The surface this nanobody covers on thioredoxin 1 from Alicyclobacillus is a patch of loops and adjoining helices, where aromatic and small hydrophobic side chains lie among charged ones.

The target sequence is: MTELQCITSENVSVLAVKHSHLFLLADADWCEASQLFRKVVDEVRKECPDQFFWACIQADKEEDFCNRYGVQAVPSLLIFLQGSLFRRMVGYKSKEDLISQLADVWIQ

The nanobody starts as: DVQLVESGGGLVQPGGSLRLSCAASGRTLRGRAVGWFRQAPGKAREFVVAIRGGVAFQDAVSLEGRFTISRDNAKNTVYLQINSLRPEDTAVYYCASTAEGYTDPLNDELVYDYWGQGTLVTVSS

Folding the sequences together gives this model.
């Protein structure tokens, strides 16, 4: 089972353009809310189509990324569609809540 | 080197809101992380939320989004907005600052060098 691939600020734009759907988890390993949400993300991404690209970025270490994409809280899930930031979901979400919000993105 | 003074505590009804302030003097908070901790009667002090470089880092106690941290560098002040207050939020709230530089993990009290005296928040039952 593949772990979320951690990327850096330099890679975000390239990956967003390369993939039709990029789901980017901005987290911090020491942050309890991030740890809990990463588990939720791991469960949800296993149920998603394989063409959806999932990655993480350590917001506590990637200040340029946070400034560029307006990340103001951890955890956050950023959804890029066709190269552009479509949605920024702030804070912990339960599995049910996350799936609910992804249904909308799934159709797009 | 930096002195921190919390304010904004008080008695509030359940469902209410408070904004706590952490005013710093002596040195700027710019380039430092600031965290909020709280200690309920008879309990250990616990991490609530921290801010570094404009990014908030939350703990489990703040998962519901009721706690919002912000920083105003011009006023050398950090704020904690607490919404939808519950009796279990009753505690003395402390702000703390790191020395300049990056120090992880921000939920560990030992990484914070400067502490305020605390402000009491009481939520009526």
């Amino acid at each position: 089972m593949t772990e979320l691939q951690c990327i850096t600020s330099e890679n975000v734009s390239v990956l967003a353009v390369k993939h039709s759907h990029l789901f980017l988890l901005a987290d911090a390993d020491w942050c309890e809310a991030s740890q809990l949400f990463r588990k939720v993300v791991d469960e949800v991404r296993k149920e998603c189509p394989d063409q959806f690209f999932w990655a993480c970025i350590q917001a506590d270490k990637e200040e340029d990324f946070c400034n560029r994409y307006g990340v103001q809280a951890v955890p956050s899930l950023l959804i890029f569609l066709q190269g552009s930031l479509f949605r920024r979901m702030v804070g912990y979400k339960s599995k049910e809540d996350l799936i609910s919000q992804l249904a909308d993105v799934w159709i797009q | 080197d930096v002195q921190l003074v919390e304010s904004g505590g008080g008695l509030v009804q359940p469902g209410g809101s408070l904004r706590l302030s952490c005013a710093a003097s002596g040195r700027t908070l710019r380039g430092r992380a600031v965290g909020w901790f709280r200690q309920a009667p008879g309990k250990a002090r616990e991490f609530v939320v921290a801010i570094r470089g404009g990014v908030a880092f939350q703990d489990a106690v703040s998962l519901e989004g009721r706690f919002t941290i912000s920083r105003d560098n011009a006023k050398n002040t950090v704020y904690l907005q607490i919404n939808s207050l519950r009796p279990e939020d009753t505690a003395v709230y402390y702000c703390a600052s790191t020395a300049e530089g990056y120090t992880d993990p921000l939920n560990d009290e030992l990484v914070y060098d400067y502490w305020g005296q605390g402000t009491l928040v009481t939520v009526s039952s």

Numbering is sequential along each chain, with no antibody scheme. All structures and outcomes here are computed: a model's score for the interface judges each step, and nothing is measured. Each step swaps binder residues in the template, the best design so far.

What happens on changing phenylalanine 57 to isoleucine in CDR2? The starting design has no reliable placement on the target, so the partners of Phe57 are unknown. Predicted binding is weaker, and the template stays. The variant is not reliably placed either, though the loss of the ring may matter.

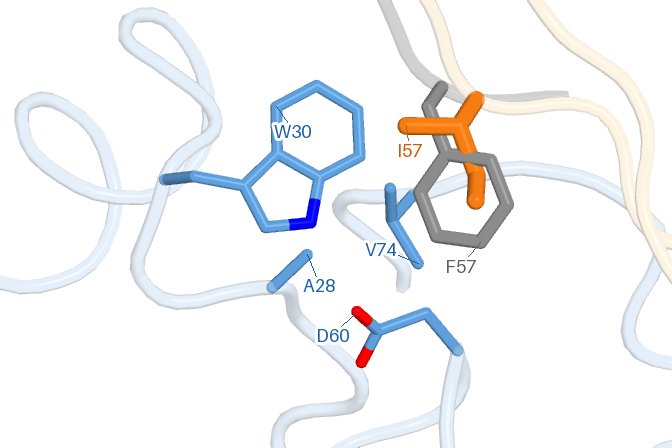
Phenylalanine 57 to isoleucine, with the old side chain gray, the new one orange, and target Ala28, Trp30, Asp60 and Val74 blue. These views use one predicted model apiece and draw its polar contacts as dashes; the description keeps to bonds found in a majority of the models.

How does a charge fare at that same unplaced position, with phenylalanine 57 to arginine? Predicted affinity falls. No dependable contacts emerge, but a flexible cation may be a poor substitute for a flat hydrophobic ring.

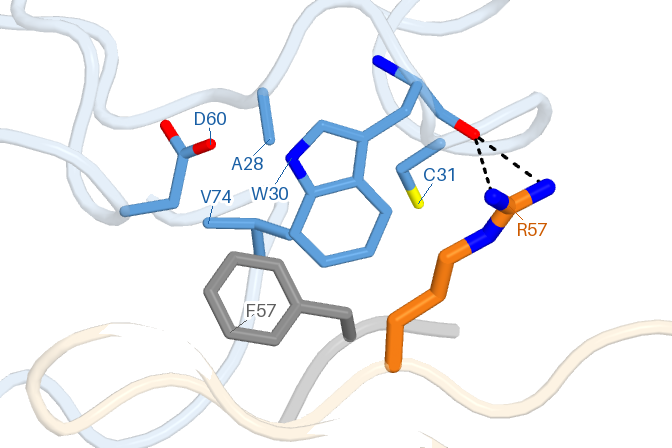
Phenylalanine 57 to arginine, with target Ala28, Trp30, Cys31, Asp60 and Val74.

What about arginine 52 to phenylalanine in CDR2 together with asparagine 107 to serine in CDR3, neither with known partners? The pair is inferior by the score. Docking remains uncertain, and the two effects cannot be separated.

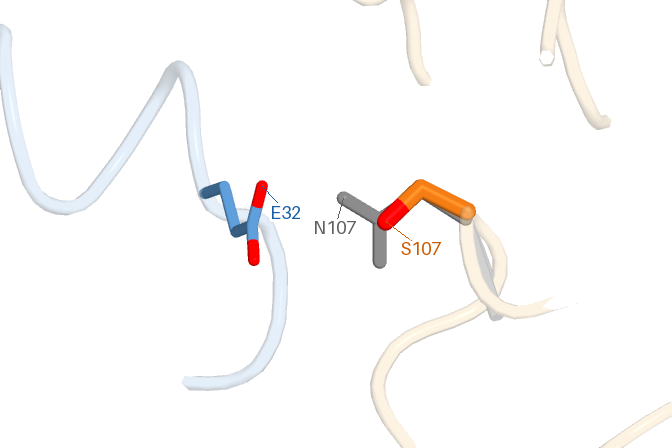
Asparagine 107 to serine near target Glu32, with the old binder laid onto the new pose.

And if that CDR3 position changes alone, asparagine 107 to tyrosine? The swap is predicted to destabilize the complex. A compact amide may fit better than a bulky ring, though there are no trustworthy contacts to confirm this.

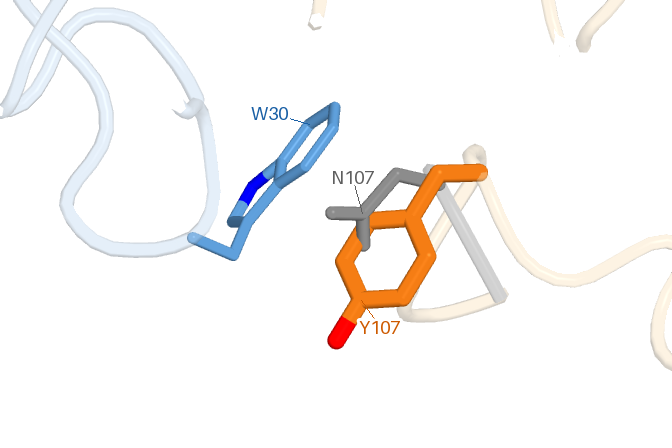
Asparagine 107 to tyrosine, beside target Trp30.

What does glycine 53 to valine do in the still unplaced CDR2? Predicted binding weakens. The pose stays unresolved; perhaps the loop needs a backbone shape that glycine adopts more easily than branched valine.

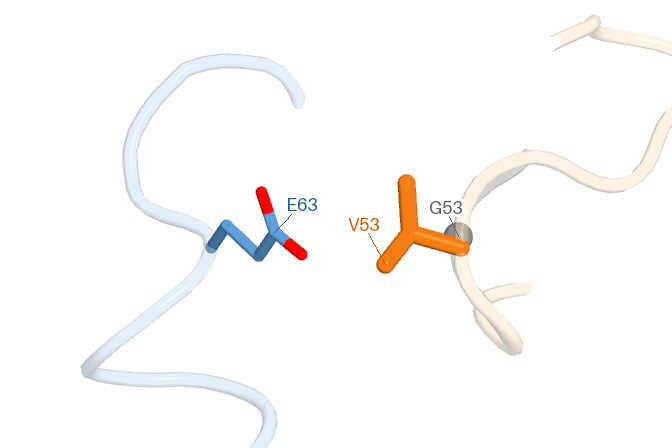
Glycine 53 to valine, beside target Glu63.

Does reversing a charge matter, with aspartate 59 to arginine, at another CDR2 position without assigned partners? Predicted affinity is about the same, and the template keeps Asp59. The binder still lacks a clear placement, so this says little about the residue's surroundings.

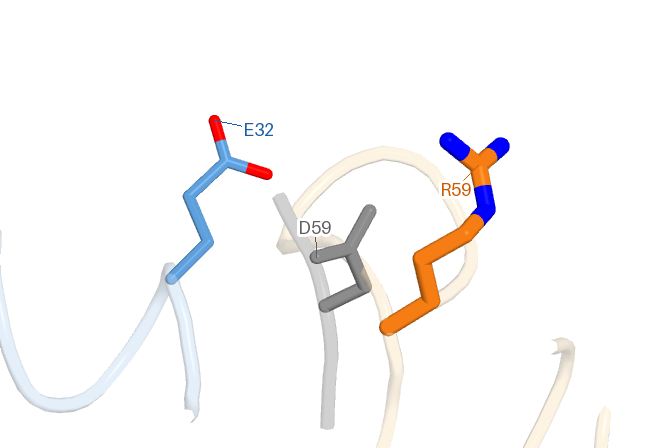
Aspartate 59 to arginine, beside target Glu32.

What follows from arginine 52 to proline, with the arginine's contacts still unknown? The variant is inferior by the score. Its docking is also unreliable, but proline restricts the backbone and removes an amide hydrogen, which could distort CDR2.

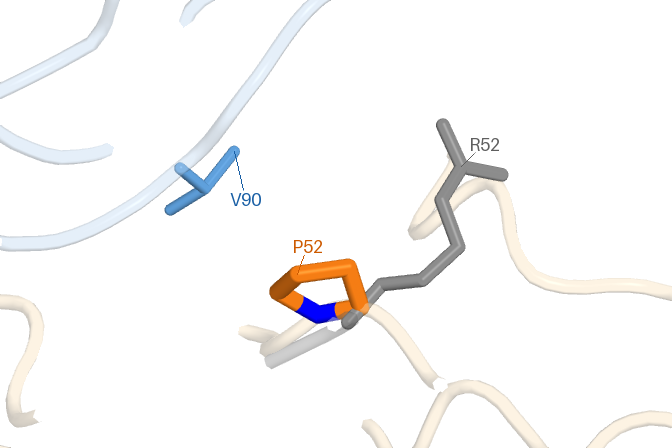
Arginine 52 to proline near target Val90, with the old binder laid onto the new pose.

How does phenylalanine 57 to leucine compare, keeping this unplaced side chain hydrophobic? Predicted affinity drops, with no settled pose. Since isoleucine, arginine and leucine all fall short, the aromatic ring itself probably matters.

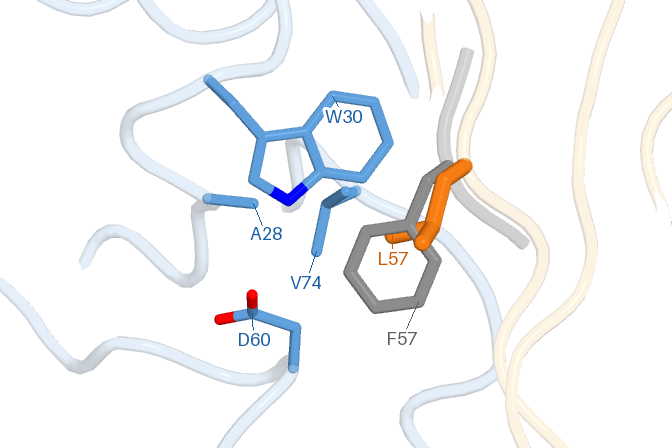
Phenylalanine 57 to leucine, with target Ala28, Trp30, Asp60 and Val74.

What comes of valine 55 to aspartate, at a CDR2 residue whose neighbors are undetermined? It is predicted to destabilize the complex. No firm contacts explain this, although burying a carboxylate in place of a hydrophobic group would be costly.

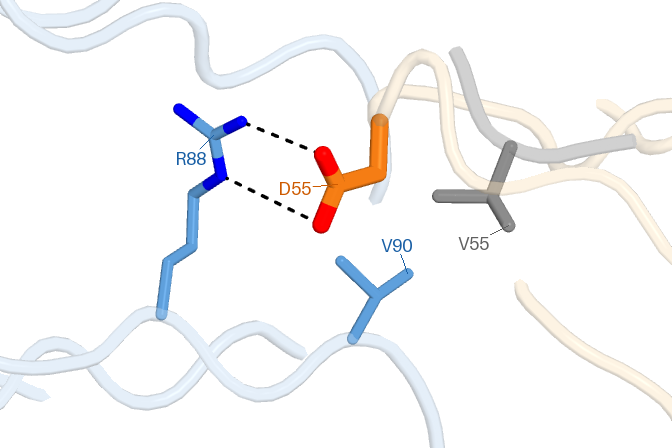
Valine 55 to aspartate near target Arg88 and Val90, with the old binder laid onto the new pose.

What of valine 55 to asparagine combined with glutamine 58 to valine, again without known contacts? Predicted binding is weaker, so the starting design remains the template. Placement is still doubtful. Position 55 may dislike polar groups, but either swap could be responsible.

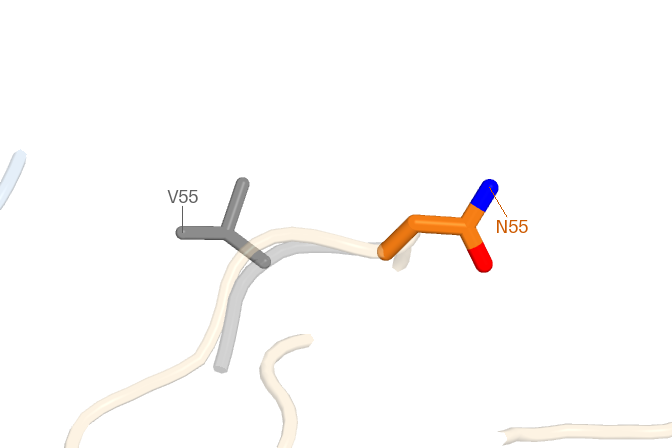
Valine 55 to asparagine, with the old binder laid onto the new pose and no target residue close enough to draw.

What happens with aspartate 104 to tyrosine in CDR3, where the aspartate has no established partner? Predicted affinity rises, and this becomes the template. The binder now has a credible pose, with its Tyr104 against target Trp30 and Asp60. The swap plausibly removes repulsion from Asp60 while adding surface for packing.

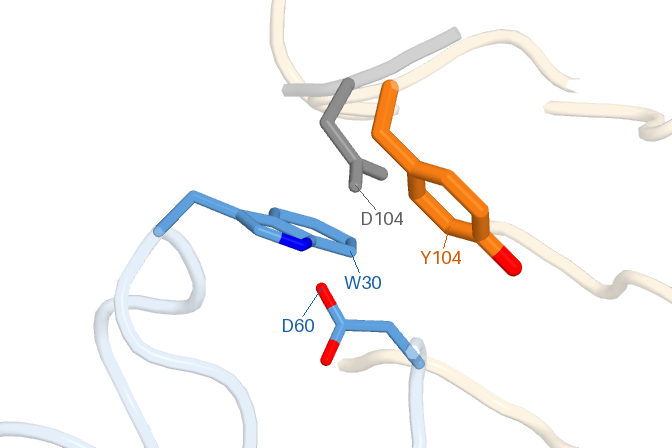
Aspartate 104 to tyrosine, with target Trp30 and Asp60.

Next door, binder Pro105 rests on target Trp30, so what does proline 105 to phenylalanine do? Predicted binding is far weaker, and the proline stays. The defined pose is lost, suggesting that the larger ring does not fit or that CDR3 needs proline's rigidity.

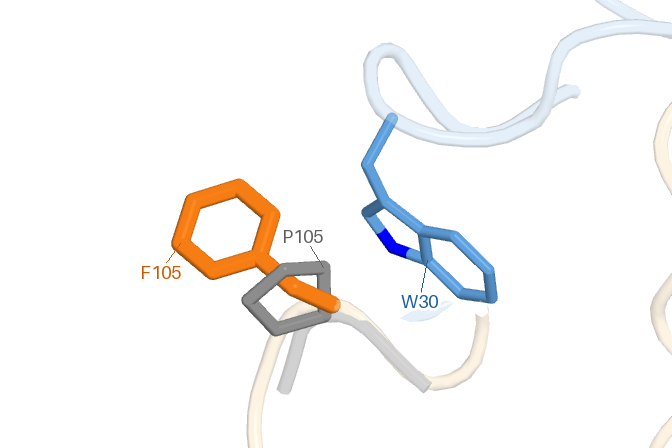
Proline 105 to phenylalanine near target Trp30, with the variant laid onto the earlier design's pose.

How does the same contact with target Trp30 respond to proline 105 to glutamate? Predicted affinity falls, and the placement again becomes uncertain. Losses with two such different replacements point toward a need for proline's compact, constrained shape.

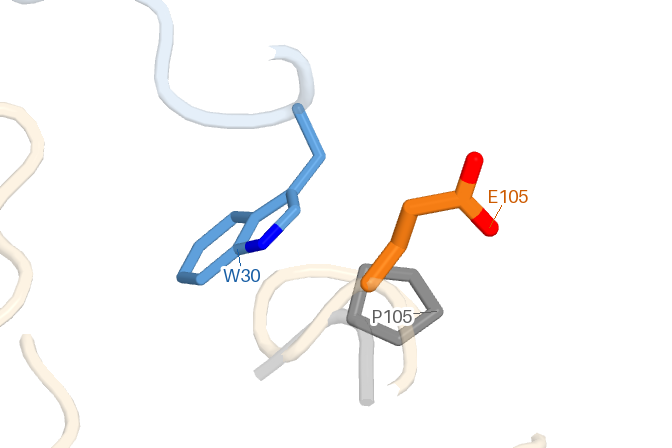
Proline 105 to glutamate, beside target Trp30.

With binder Tyr104 lying against target Trp30 and Asp60, what does tyrosine 104 to leucine change? Predicted binding is essentially unchanged, and the template keeps tyrosine. Leu104 touches only Asp60, so the earlier gain may owe more to removing aspartate than to adding a ring.

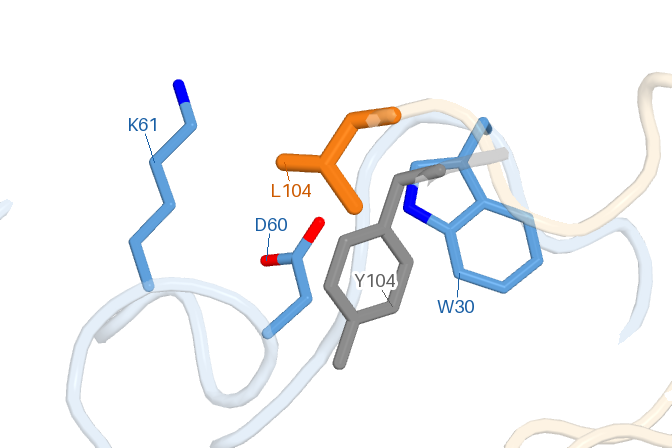
Tyrosine 104 to leucine, with target Trp30, Asp60 and Lys61.

What about arginine 52 to lysine together with phenylalanine 57 to tyrosine? In the template, Arg52 has no consistent partner, while Phe57 nestles among target Ala28, Trp30, Asp60 and Val74. The pair is predicted to stabilize the complex, and both swaps are kept. Lys52 forms a salt bridge with target Glu63, and Tyr57 preserves the ring's contacts. The bridge is a plausible cause, but neither swap is tested alone.

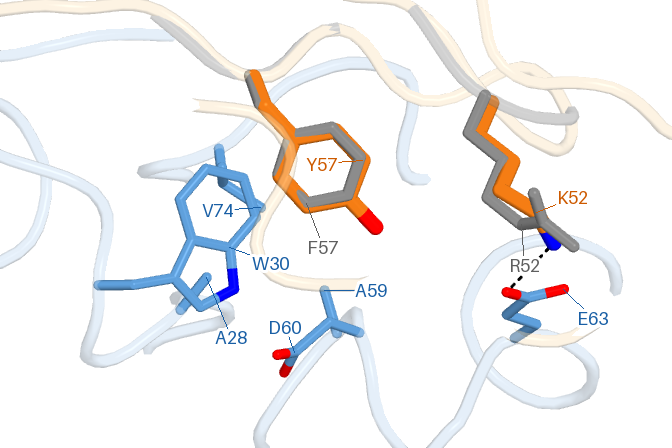
Phenylalanine 57 to tyrosine and arginine 52 to lysine, with target Ala28, Trp30, Ala59, Asp60, Glu63 and Val74.

How does lysine 52 to arginine fare alongside glutamine 58 to histidine? Lys52 pairs with target Glu63, and Gln58 grazes target Cys31, Ala33 and Val74. The variant is inferior by the score and is set aside. Arg52 holds no lasting contact, while His58 brushes the same residues as glutamine, plus target Glu32. Arginine's geometry may suit the bridge less well despite its positive charge, though histidine could also contribute.

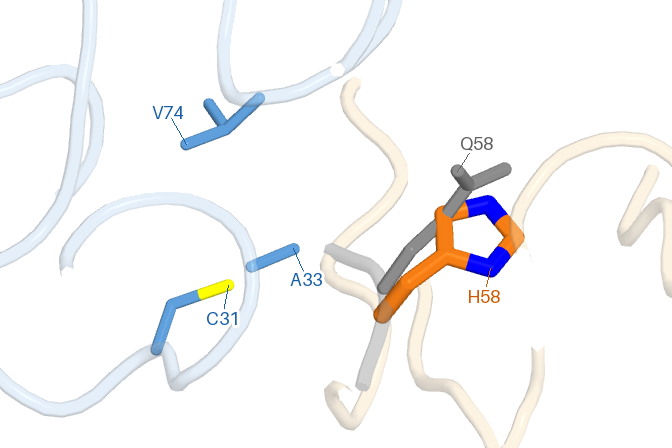
Glutamine 58 to histidine, with target Cys31, Ala33 and Val74.

What results from aspartate 59 to serine, where the binder's aspartate lies near target Glu32? Predicted affinity rises sharply, and Ser59 joins the template. Serine only skims target Ala33, but binder Gln58 gains a backbone-to-backbone hydrogen bond with target Val74. Relieving repulsion between the two acids probably lets the backbones settle together. Arginine also removes the acid, yet brings no gain in the earlier step, perhaps because of its bulk or because that template has no stable pose.

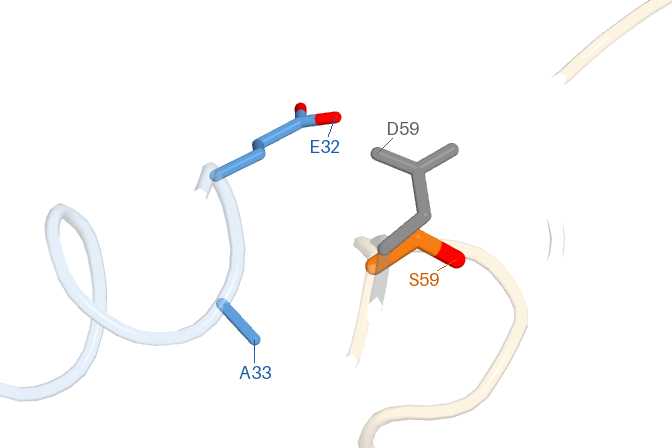
Aspartate 59 to serine, with target Glu32 and Ala33.

What does serine 59 to aspartate do in combination with tyrosine 104 to leucine? Ser59 lightly meets target Ala33, while Tyr104 now lies against target Trp30, Asp60 and Glu63 and hydrogen bonds to Glu63. Predicted binding is much weaker, and the template stands. Asp59 again sits near target Glu32, and the backbone bond from binder Gln58 to target Val74 disappears. Leu104 keeps Trp30 and Asp60 but loses Glu63, and a new hydrogen bond from binder Tyr57 to the backbone of target Asp60 does not compensate. The earlier single swaps suggest that aspartate does most of the damage, although leucine may now carry a cost too.

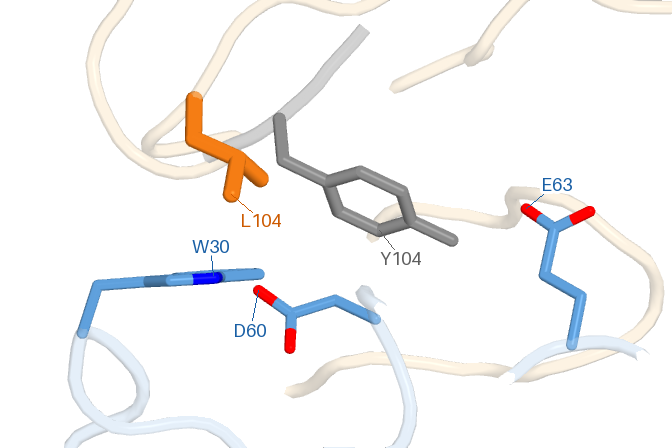
Tyrosine 104 to leucine, with target Trp30, Asp60 and Glu63.

The best design overall carries Lys52, Tyr57, Ser59 and Tyr104. It is far superior to the start by the score, and its interface is confidently predicted.

Its sequence is: DVQLVESGGGLVQPGGSLRLSCAASGRTLRGRAVGWFRQAPGKAREFVVAIKGGVAYQSAVSLEGRFTISRDNAKNTVYLQINSLRPEDTAVYYCASTAEGYTYPLNDELVYDYWGQGTLVTVSS

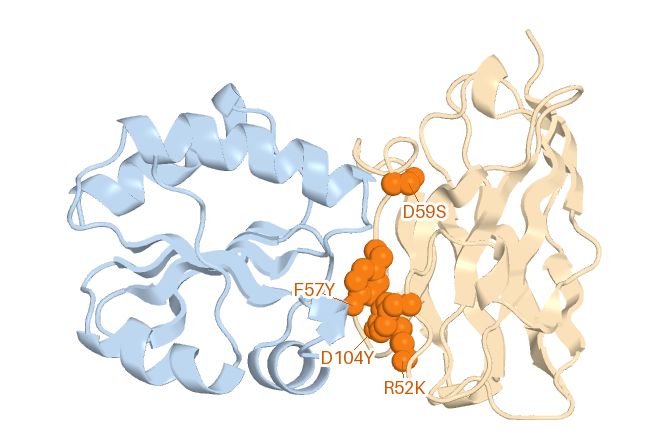
The whole final complex, with the target pale blue, the binder pale orange, and side chains that differ from the start as orange spheres.

Against this target, the predictions favor a binder that surrounds target Trp30, here with Tyr57, Tyr104, Pro105, Leu106 and Asn107. They prefer an aromatic ring at binder position 57, proline at 105 and asparagine at 107, which hydrogen bonds to the tryptophan's backbone. Position 104 suits a sizable uncharged side chain, with tyrosine also reaching target Glu63.

In CDR2, the favored model pairs backbones: binder Ala56 bonds with target Gln72 and Val74, and binder Gln58 with Val74. Around them sit a lysine at 52 facing target Glu63, a hydrophobic valine at 55 against target Cys66, Val71 and Ala73, and a small neutral residue at 59. The binder's framework adds Ala60 against target Glu32 and Leu63 against target Tyr92.

The predictions disfavor acids at binder positions 59 and 104, which face the target's own acids. They also argue against aspartate at 55, losing the ring at 57, and swaps likely to reshape the loops, such as introducing proline at 52 or replacing Gly53 or Pro105.